The target was the tail completion protein.

Target sequence: MKDCGYAIRKAYFDKINANSYELSVYDTIAPDGSEPPFLLISSQTSVENSDKTSYNFDVSIQFDIVYRTFKSGEVGQKSVDEWANDLLEIIGTAPADYPNASPDFKIVTRNMASNQATFDYVEETYIFRRVIIVNHFVTQIL

Starting nanobody sequence: DVQLVESGGGLVQPGGSLRLSCAASESSISNYILAWYRQGPGEQRELVAVIGKKGRTNYADSVKGRFTISRDNAKNMVYLLMSNLRPEDTAVYYCNRLSHEPWGQGTQVTVSS

Co-folded model of the target and the binder:
């Protein structure tokens, strides 16, 4: 049994970069010294009850768009909305749009769990975030 | 690292136009999201216009329809065309990578009768 979280994160990372997404994309955390705006991809995996012939996983992928600015929250929010729409177009809705997790894993189904915008005001800066969570049912290919 | 220098500011009457320029050196702008900011007297710096790597633009509501941001990656330049200028547009204008901390000297725009 392999942990599929990395494989699904990598599949999305590769797909997003292949579509020339505007933001820098990082796995889980941004490197020291990185400046917003950027996209973070993280995951959480639960093992479902596997049957005798397969291992199955529930994988939650979180897409976190982060942007920081001093003022003009209207422009900040609109920019984050547009980056989120671009991401959703790349993710797509049909099974043909699923990212490629071969050879080890197959995404059987997925659905959007949430798409939430938040903002905060810290040390005279506005921080805008868009958090998109997509749930996946994944099987390991044996 | 890319170095950005603003120019093209000046004194203009209300309703007038100016084109600000931002010359880049040391490296190409092609991989950056670029922006114009401004800071008026006694105010905090505000984001005015953004242009993405693929040319998508966004504007503050206060300047929408009057200002146009553009980029020329081949010439390593960013521009801000300002039309129908108003006294409240008076500020020092800065060109920078989006959300990047080090700032240039900026270029002063003054709109007065």
């Amino acid at each position: 049994m392999k942990d599929c979280g990395y494989a699904i994160r990598k599949a999305y990372f590769d797909k997003i970069n292949a579509n020339s997404y505007e933001l820098s994309v990082y796995d889980t955390i941004a490197p020291d010294g990185s400046e917003p705006p950027f996209l973070l991809i993280s995951s959480q995996t639960s093992v479902e009850n596997s049957d005798k012939t397969s291992y199955n996983f529930d994988v939650s992928i979180q897409f976190d768009i982060v942007y920081r600015t001093f003022k003009s929250g209207e422009v900040g929010q609109k920019s984050v909305d547009e980056w989120a729409n671009d991401l959703l177009e790349i993710i797509g809705t049909a099974p043909a749009d699923y990212p490629n997790a071969s050879p080890d894993f197959k995404i059987v189904t997925r659905n959007m769990a949430s798409n939430q915008a938040t903002f905060d005001y810290v040390e005279e800066t506005y921080i805008f975030r868009r958090v998109i969570i997509v749930n996946h049912f994944v099987t390991q290919i044996l | 690292d890319v170095q950005l220098v603003e120019s093209g500011g000046g004194l203009v009457q209300p309703g007038g136009s100016l084109r600000l320029s931002c010359a880049a050196s040391e490296s190409s702008i092609s991989n950056y999201i670029l922006a114009w900011y401004r800071q008026g007297p006694g105010e905090q710096r505000e984001l005015v216009a953004v242009i993405g790597k693929k040319g998508r633009t966004n504007y503050a509501d206060s300047v929408k329809g009057r200002f146009t941001i553009s980029r020329d990656n081949a010439k390593n330049m960013v521009y801000l065309l300002m039309s129908n200028l108003r006294p409240e547009d008076t500020a020092v204008y800065y060109c920078n990578r989006l959300s990047h901390e080090p700032w240039g000297q900026g270029t002063q725009v003054t709109v007065s009768s």

All structures and outcomes described here are model predictions, and none was tested in an experiment.

The first variant changed G to A at position 52 of the binder, in CDR2 (numbering is sequential along each chain). G52 had only grazed target E22. Predicted binding was weaker, and the starting design remained the parent sequence. No reliable pose emerged, but there may have been little room for even a methyl group.

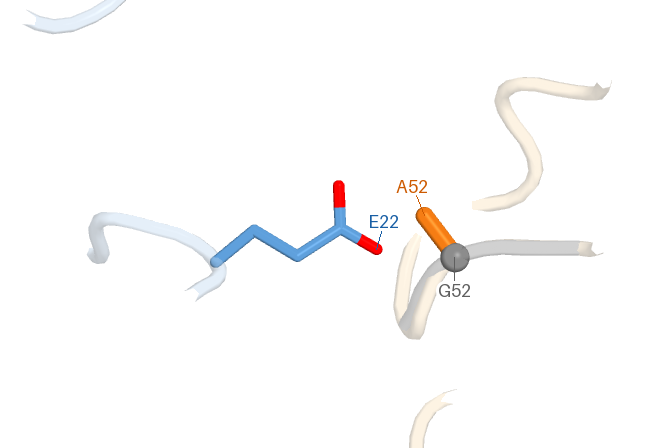
G to A at position 52 near target E22, overlaid on the parent's pose, with the old side chain gray, the new one orange and target residues blue. These views use one predicted model apiece and draw its polar contacts as dashes; the text goes by what most predictions agree on, which may be fewer bonds.

Next came L to Q at position 98 in CDR3, where leucine had rested against target P37, Y67 and W83. This variant ranked higher and became the parent sequence. Q98 kept only the P37 contact, but in the binder's framework R45 now met target F70, while L47 touched target S72 and formed a backbone hydrogen bond with target K71. The benefit may have come from this reseating more than from glutamine itself.

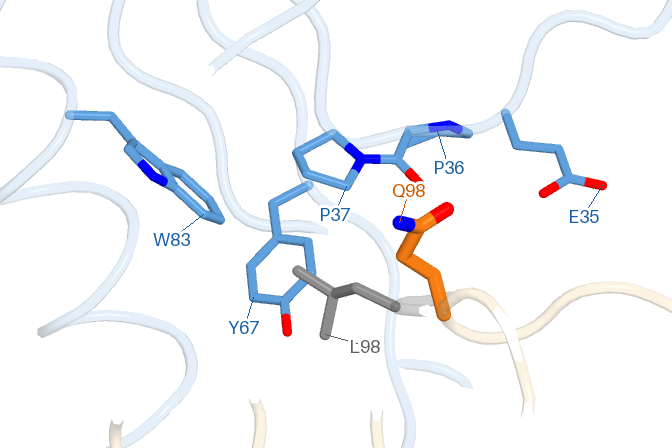
L to Q at position 98, with target P37, Y67 and W83.

In CDR1, I to M at position 33 replaced a side chain lying against target E22 and W83. The predicted effect was strongly negative, so isoleucine stayed. The complex could not be modelled with confidence; flexible methionine perhaps fitted this surface less well than a compact, branched residue.

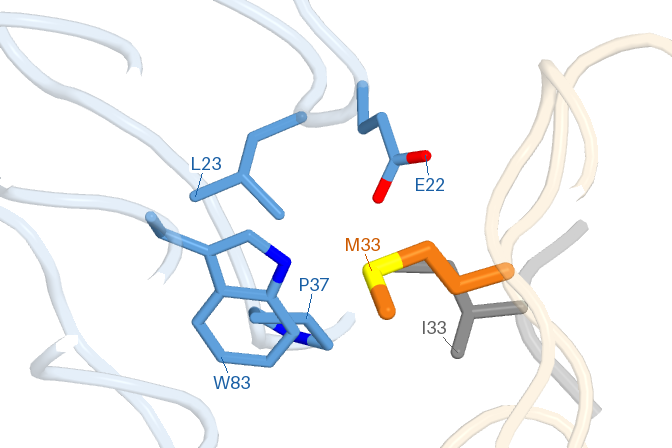
I to M at position 33, with target E22 and W83.

H to R at position 100 altered a CDR3 residue that had touched and hydrogen-bonded to target E35. The variant ranked far lower and was dropped, with no dependable pose. Although arginine can pair with glutamate, its length may have been unsuitable here.

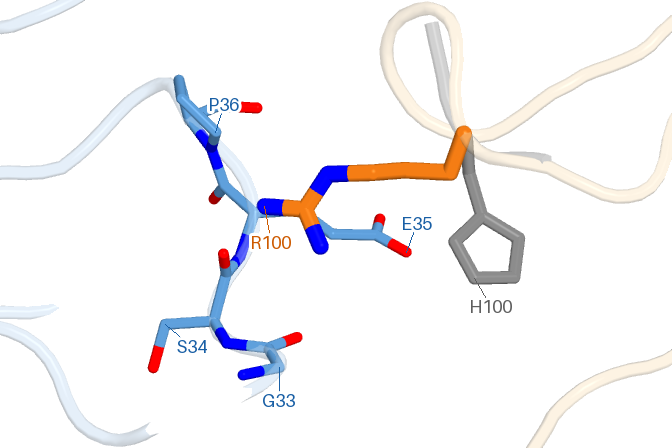
H to R at position 100 near target E35, overlaid on the parent's pose.

Two changes were then combined: V to Q at position 50 in CDR2 and S to G at position 99 in CDR3. V50 had lightly brushed target Y67, V75 and S79, and S99 had hydrogen-bonded to the backbone of target R68. Predicted binding was much weaker, and the parent sequence stood. The pose was uncertain. Glycine might have loosened CDR3, but this variant could not separate the two effects.

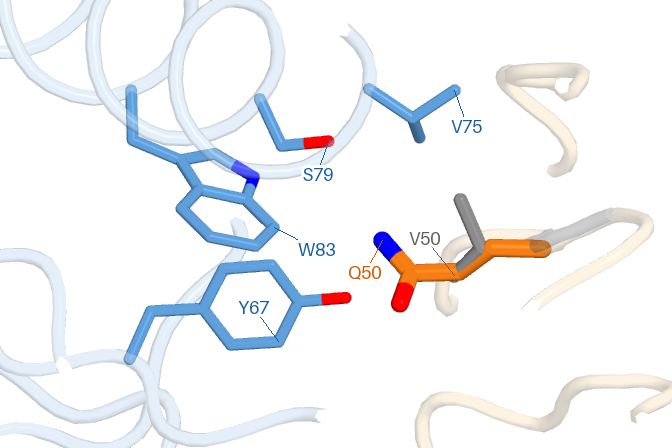
V to Q at position 50 near target Y67, V75 and S79, overlaid on the parent's pose.

Another variant paired I to M at position 33 with V to Q at position 50, replacing the isoleucine on target E22 and W83 and the valine near target Y67, V75 and S79. It ranked far lower and was discarded. There was no trustworthy structure, but the methionine, already harmful alone, could have accounted for the loss.

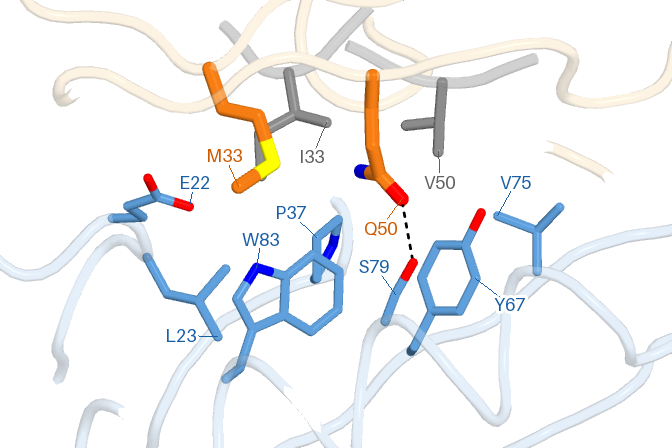
I to M at position 33 and V to Q at position 50, with target E22, Y67, S79 and W83.

Within CDR2, K to Y at position 53 accompanied N to S at position 58. K53 had held target E22 through hydrogen bonds involving backbone atoms, while N58 had touched target K78 and hydrogen-bonded to target S79 and E82. The predicted effect was large and negative, and neither change was kept. The binder's placement was unresolved. Serine may have been too short to reach asparagine's partners, or tyrosine too bulky beside target E22.

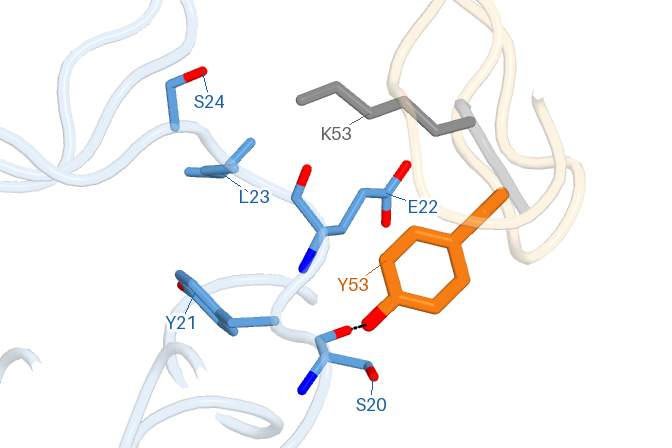
K to Y at position 53, with target S20, Y21 and E22.

V to Q at position 50 was next joined by E to R at position 101 in CDR3. The valine had only skimmed target Y67, V75 and S79, and E101 had made no lasting contact. Predicted binding was much stronger, making this the parent sequence. Q50 hydrogen-bonded to target Y67 and S79, whereas R101 just reached target E35. Binder N58 gained contact with target V75 but lost its bond to S79, and binder S99 lost its bond to target R68. Glutamine's amide plausibly suited the two hydroxyl groups, which would suggest that its earlier companion changes had masked a benefit. Removing a negative charge near target E35 may also have helped.

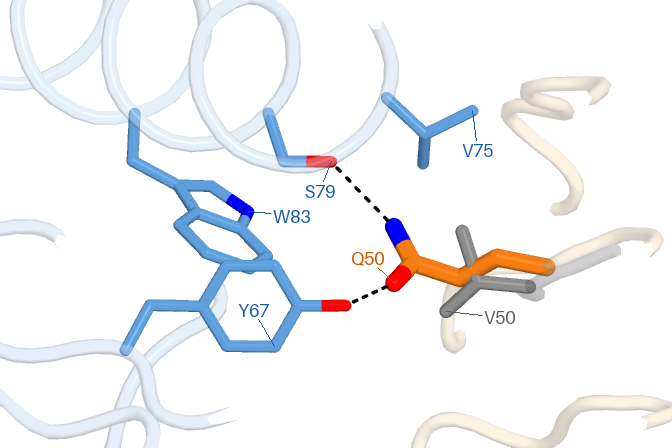
V to Q at position 50, with target Y67, V75 and S79.

The following variant carried N to H at position 58 and S to Q at position 99. In the new parent sequence, N58 touched target V75 and hydrogen-bonded to target E82, while S99 touched and hydrogen-bonded to target E35. The pair ranked far lower and was set aside. No convincing pose was found; either larger side chain might have disrupted a closely spaced polar contact.

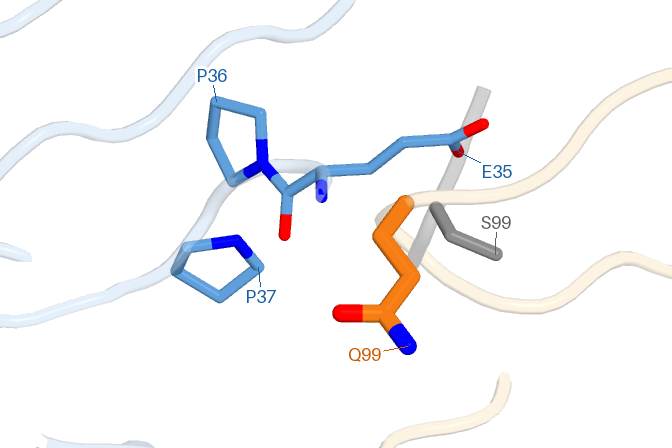
S to Q at position 99 near target E35, overlaid on the parent's pose.

G to A at position 52 was tried on this parent sequence too, where glycine still sat at the edge of target E22. Predicted binding was much weaker, so G52 remained. Again the pose was unreliable. Losses in both backgrounds suggested a need for glycine's small size or unusual backbone freedom.

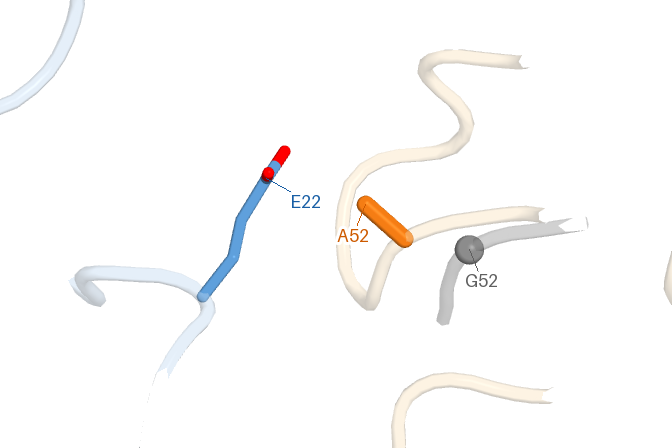
G to A at position 52, with target E22.

On its own, S to G at position 99 removed the side chain of a residue hydrogen-bonded to target E35. The predicted effect was strongly negative, and serine was retained. New contacts could not be assigned, but a lost hydroxyl or a floppier loop could explain both this result and the earlier pairing with Q50.

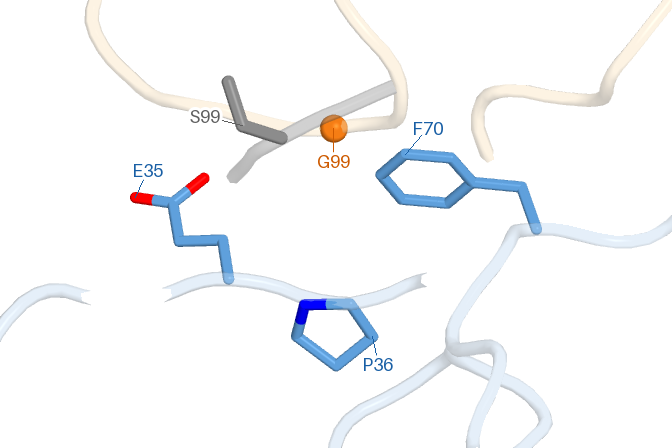
S to G at position 99 near target E35 and F70, overlaid on the parent's pose.

Q to S at position 98 was then combined with S to T at position 99. Q98 had contacted target P37 and Y67, hydrogen-bonding to the latter, and S99 had engaged target E35. The variant ranked about the same, leaving the parent sequence in place. S98 now lay against target E35, and T99 against target T69 and F70. Binder N58 and H100 gained hydrogen bonds to target K78 and R68, respectively, while binder K64 lost a salt bridge to target E74. These gains and losses apparently balanced.

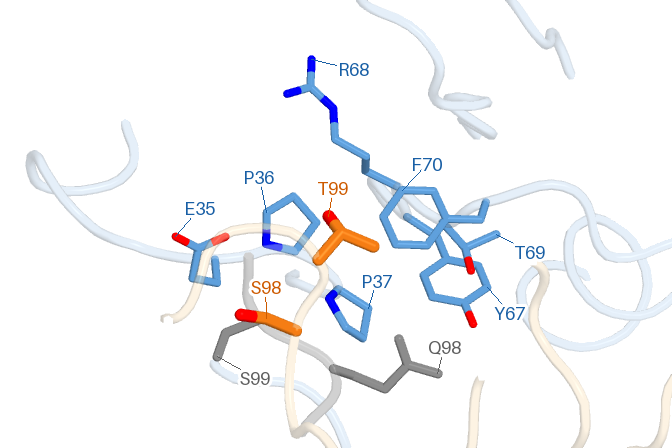
Q to S at position 98 and S to T at position 99, with target E35, Y67, T69 and F70.

I to V at position 33 came with G to P at position 52. I33 had leaned on target E22 and W83, and G52 had made glancing contact with the same glutamate. This variant ranked far lower and was not pursued. Its geometry was uncertain, although valine offers less surface and proline restricts the backbone, so either could have contributed.

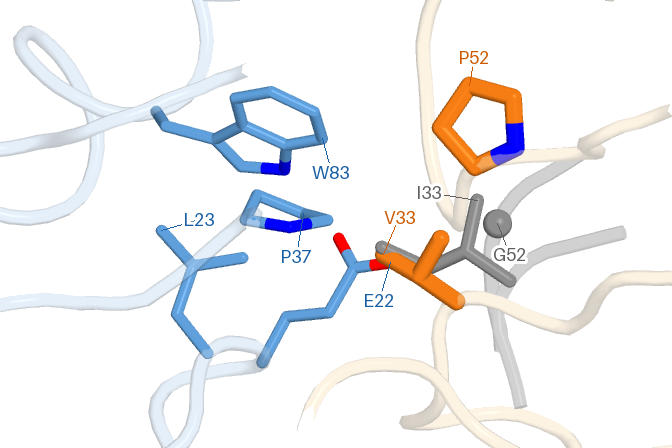
I to V at position 33 and G to P at position 52, with target E22 and W83.

K to D at position 53 and N to H at position 58 changed residues that had hydrogen-bonded to target E22 and E82, respectively. Much weaker binding was predicted, and the parent sequence was kept. No pose was well supported. Aspartate may have repelled target E22, and H58 had already appeared in an unfavorable pair, but neither was tested alone.

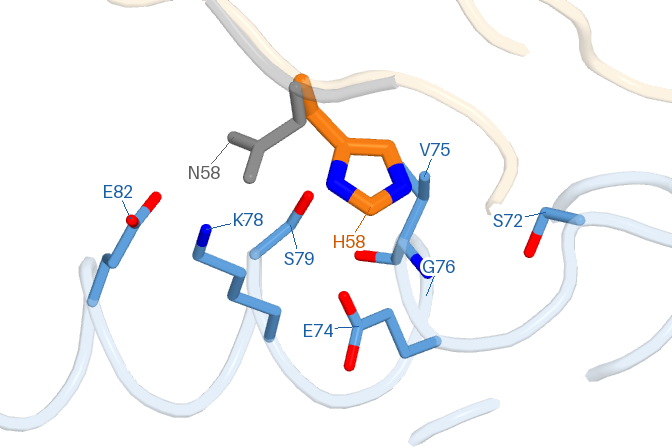
N to H at position 58 near target V75, K78 and E82, overlaid on the parent's pose.

In CDR3, Q to L at position 98 was paired with R to A at position 101. Q98 had touched target P37 and hydrogen-bonded to target Y67, while R101 had scarcely met target E35. The predicted effect was positive, and both changes were kept. L98 nestled against target P37, Y67 and W83, and A101 only grazed target E35. Binder S99 regained its hydrogen bond to the backbone of target R68, and binder H100 bonded to target E35. Leucine suits such a ring-lined patch, yet replacing it had helped earlier. Its value may therefore have depended on Q50, or the gain may have come from alanine.

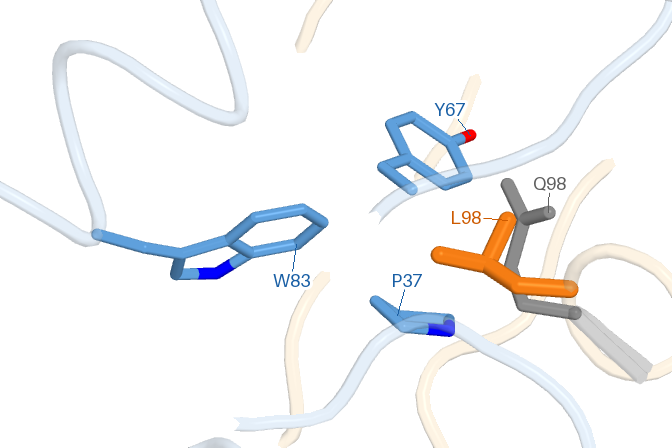
Q to L at position 98, with target P37, Y67 and W83.

This variant was the best overall and ranked far higher than the start, with a confidently modelled interface. Its net changes were V to Q at position 50 and E to A at position 101.

Final sequence: DVQLVESGGGLVQPGGSLRLSCAASESSISNYILAWYRQGPGEQRELVAQIGKKGRTNYADSVKGRFTISRDNAKNMVYLLMSNLRPEDTAVYYCNRLSHAPWGQGTQVTVSS

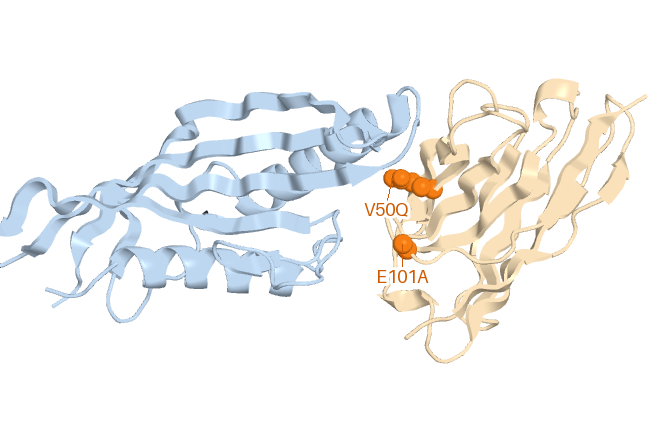
The final complex, with the target pale blue, the binder pale orange and side chains that differ from the start as orange spheres.

Against this target, the predictions favored a binder with hydrophobic side chains at target W83 and well-matched polar groups nearby. Binder I33 and L98 supplied the hydrophobic contact, although position 98 also accepted polar residues, depending on context. In CDR2, the preferred arrangement placed the amide of Q50 at target Y67 and S79, the amide of N58 at target E82, K53 at target E22, and positively charged R56 at target E82 and D86. In CDR3, the predictions favored a small hydroxyl-bearing residue at position 99, histidine at 100 facing target E35, and possibly a nonacidic residue at 101. The binder's framework also carried the interface, with Y37, R45 and W103 around target F70, and L47 along target K71, S72 and V75.

The predictions argued against replacing binder G52 and against methionine at 33, glycine at 99 or arginine at 100. Changes at 53 and 58 were also disfavored, though that evidence came only from paired changes.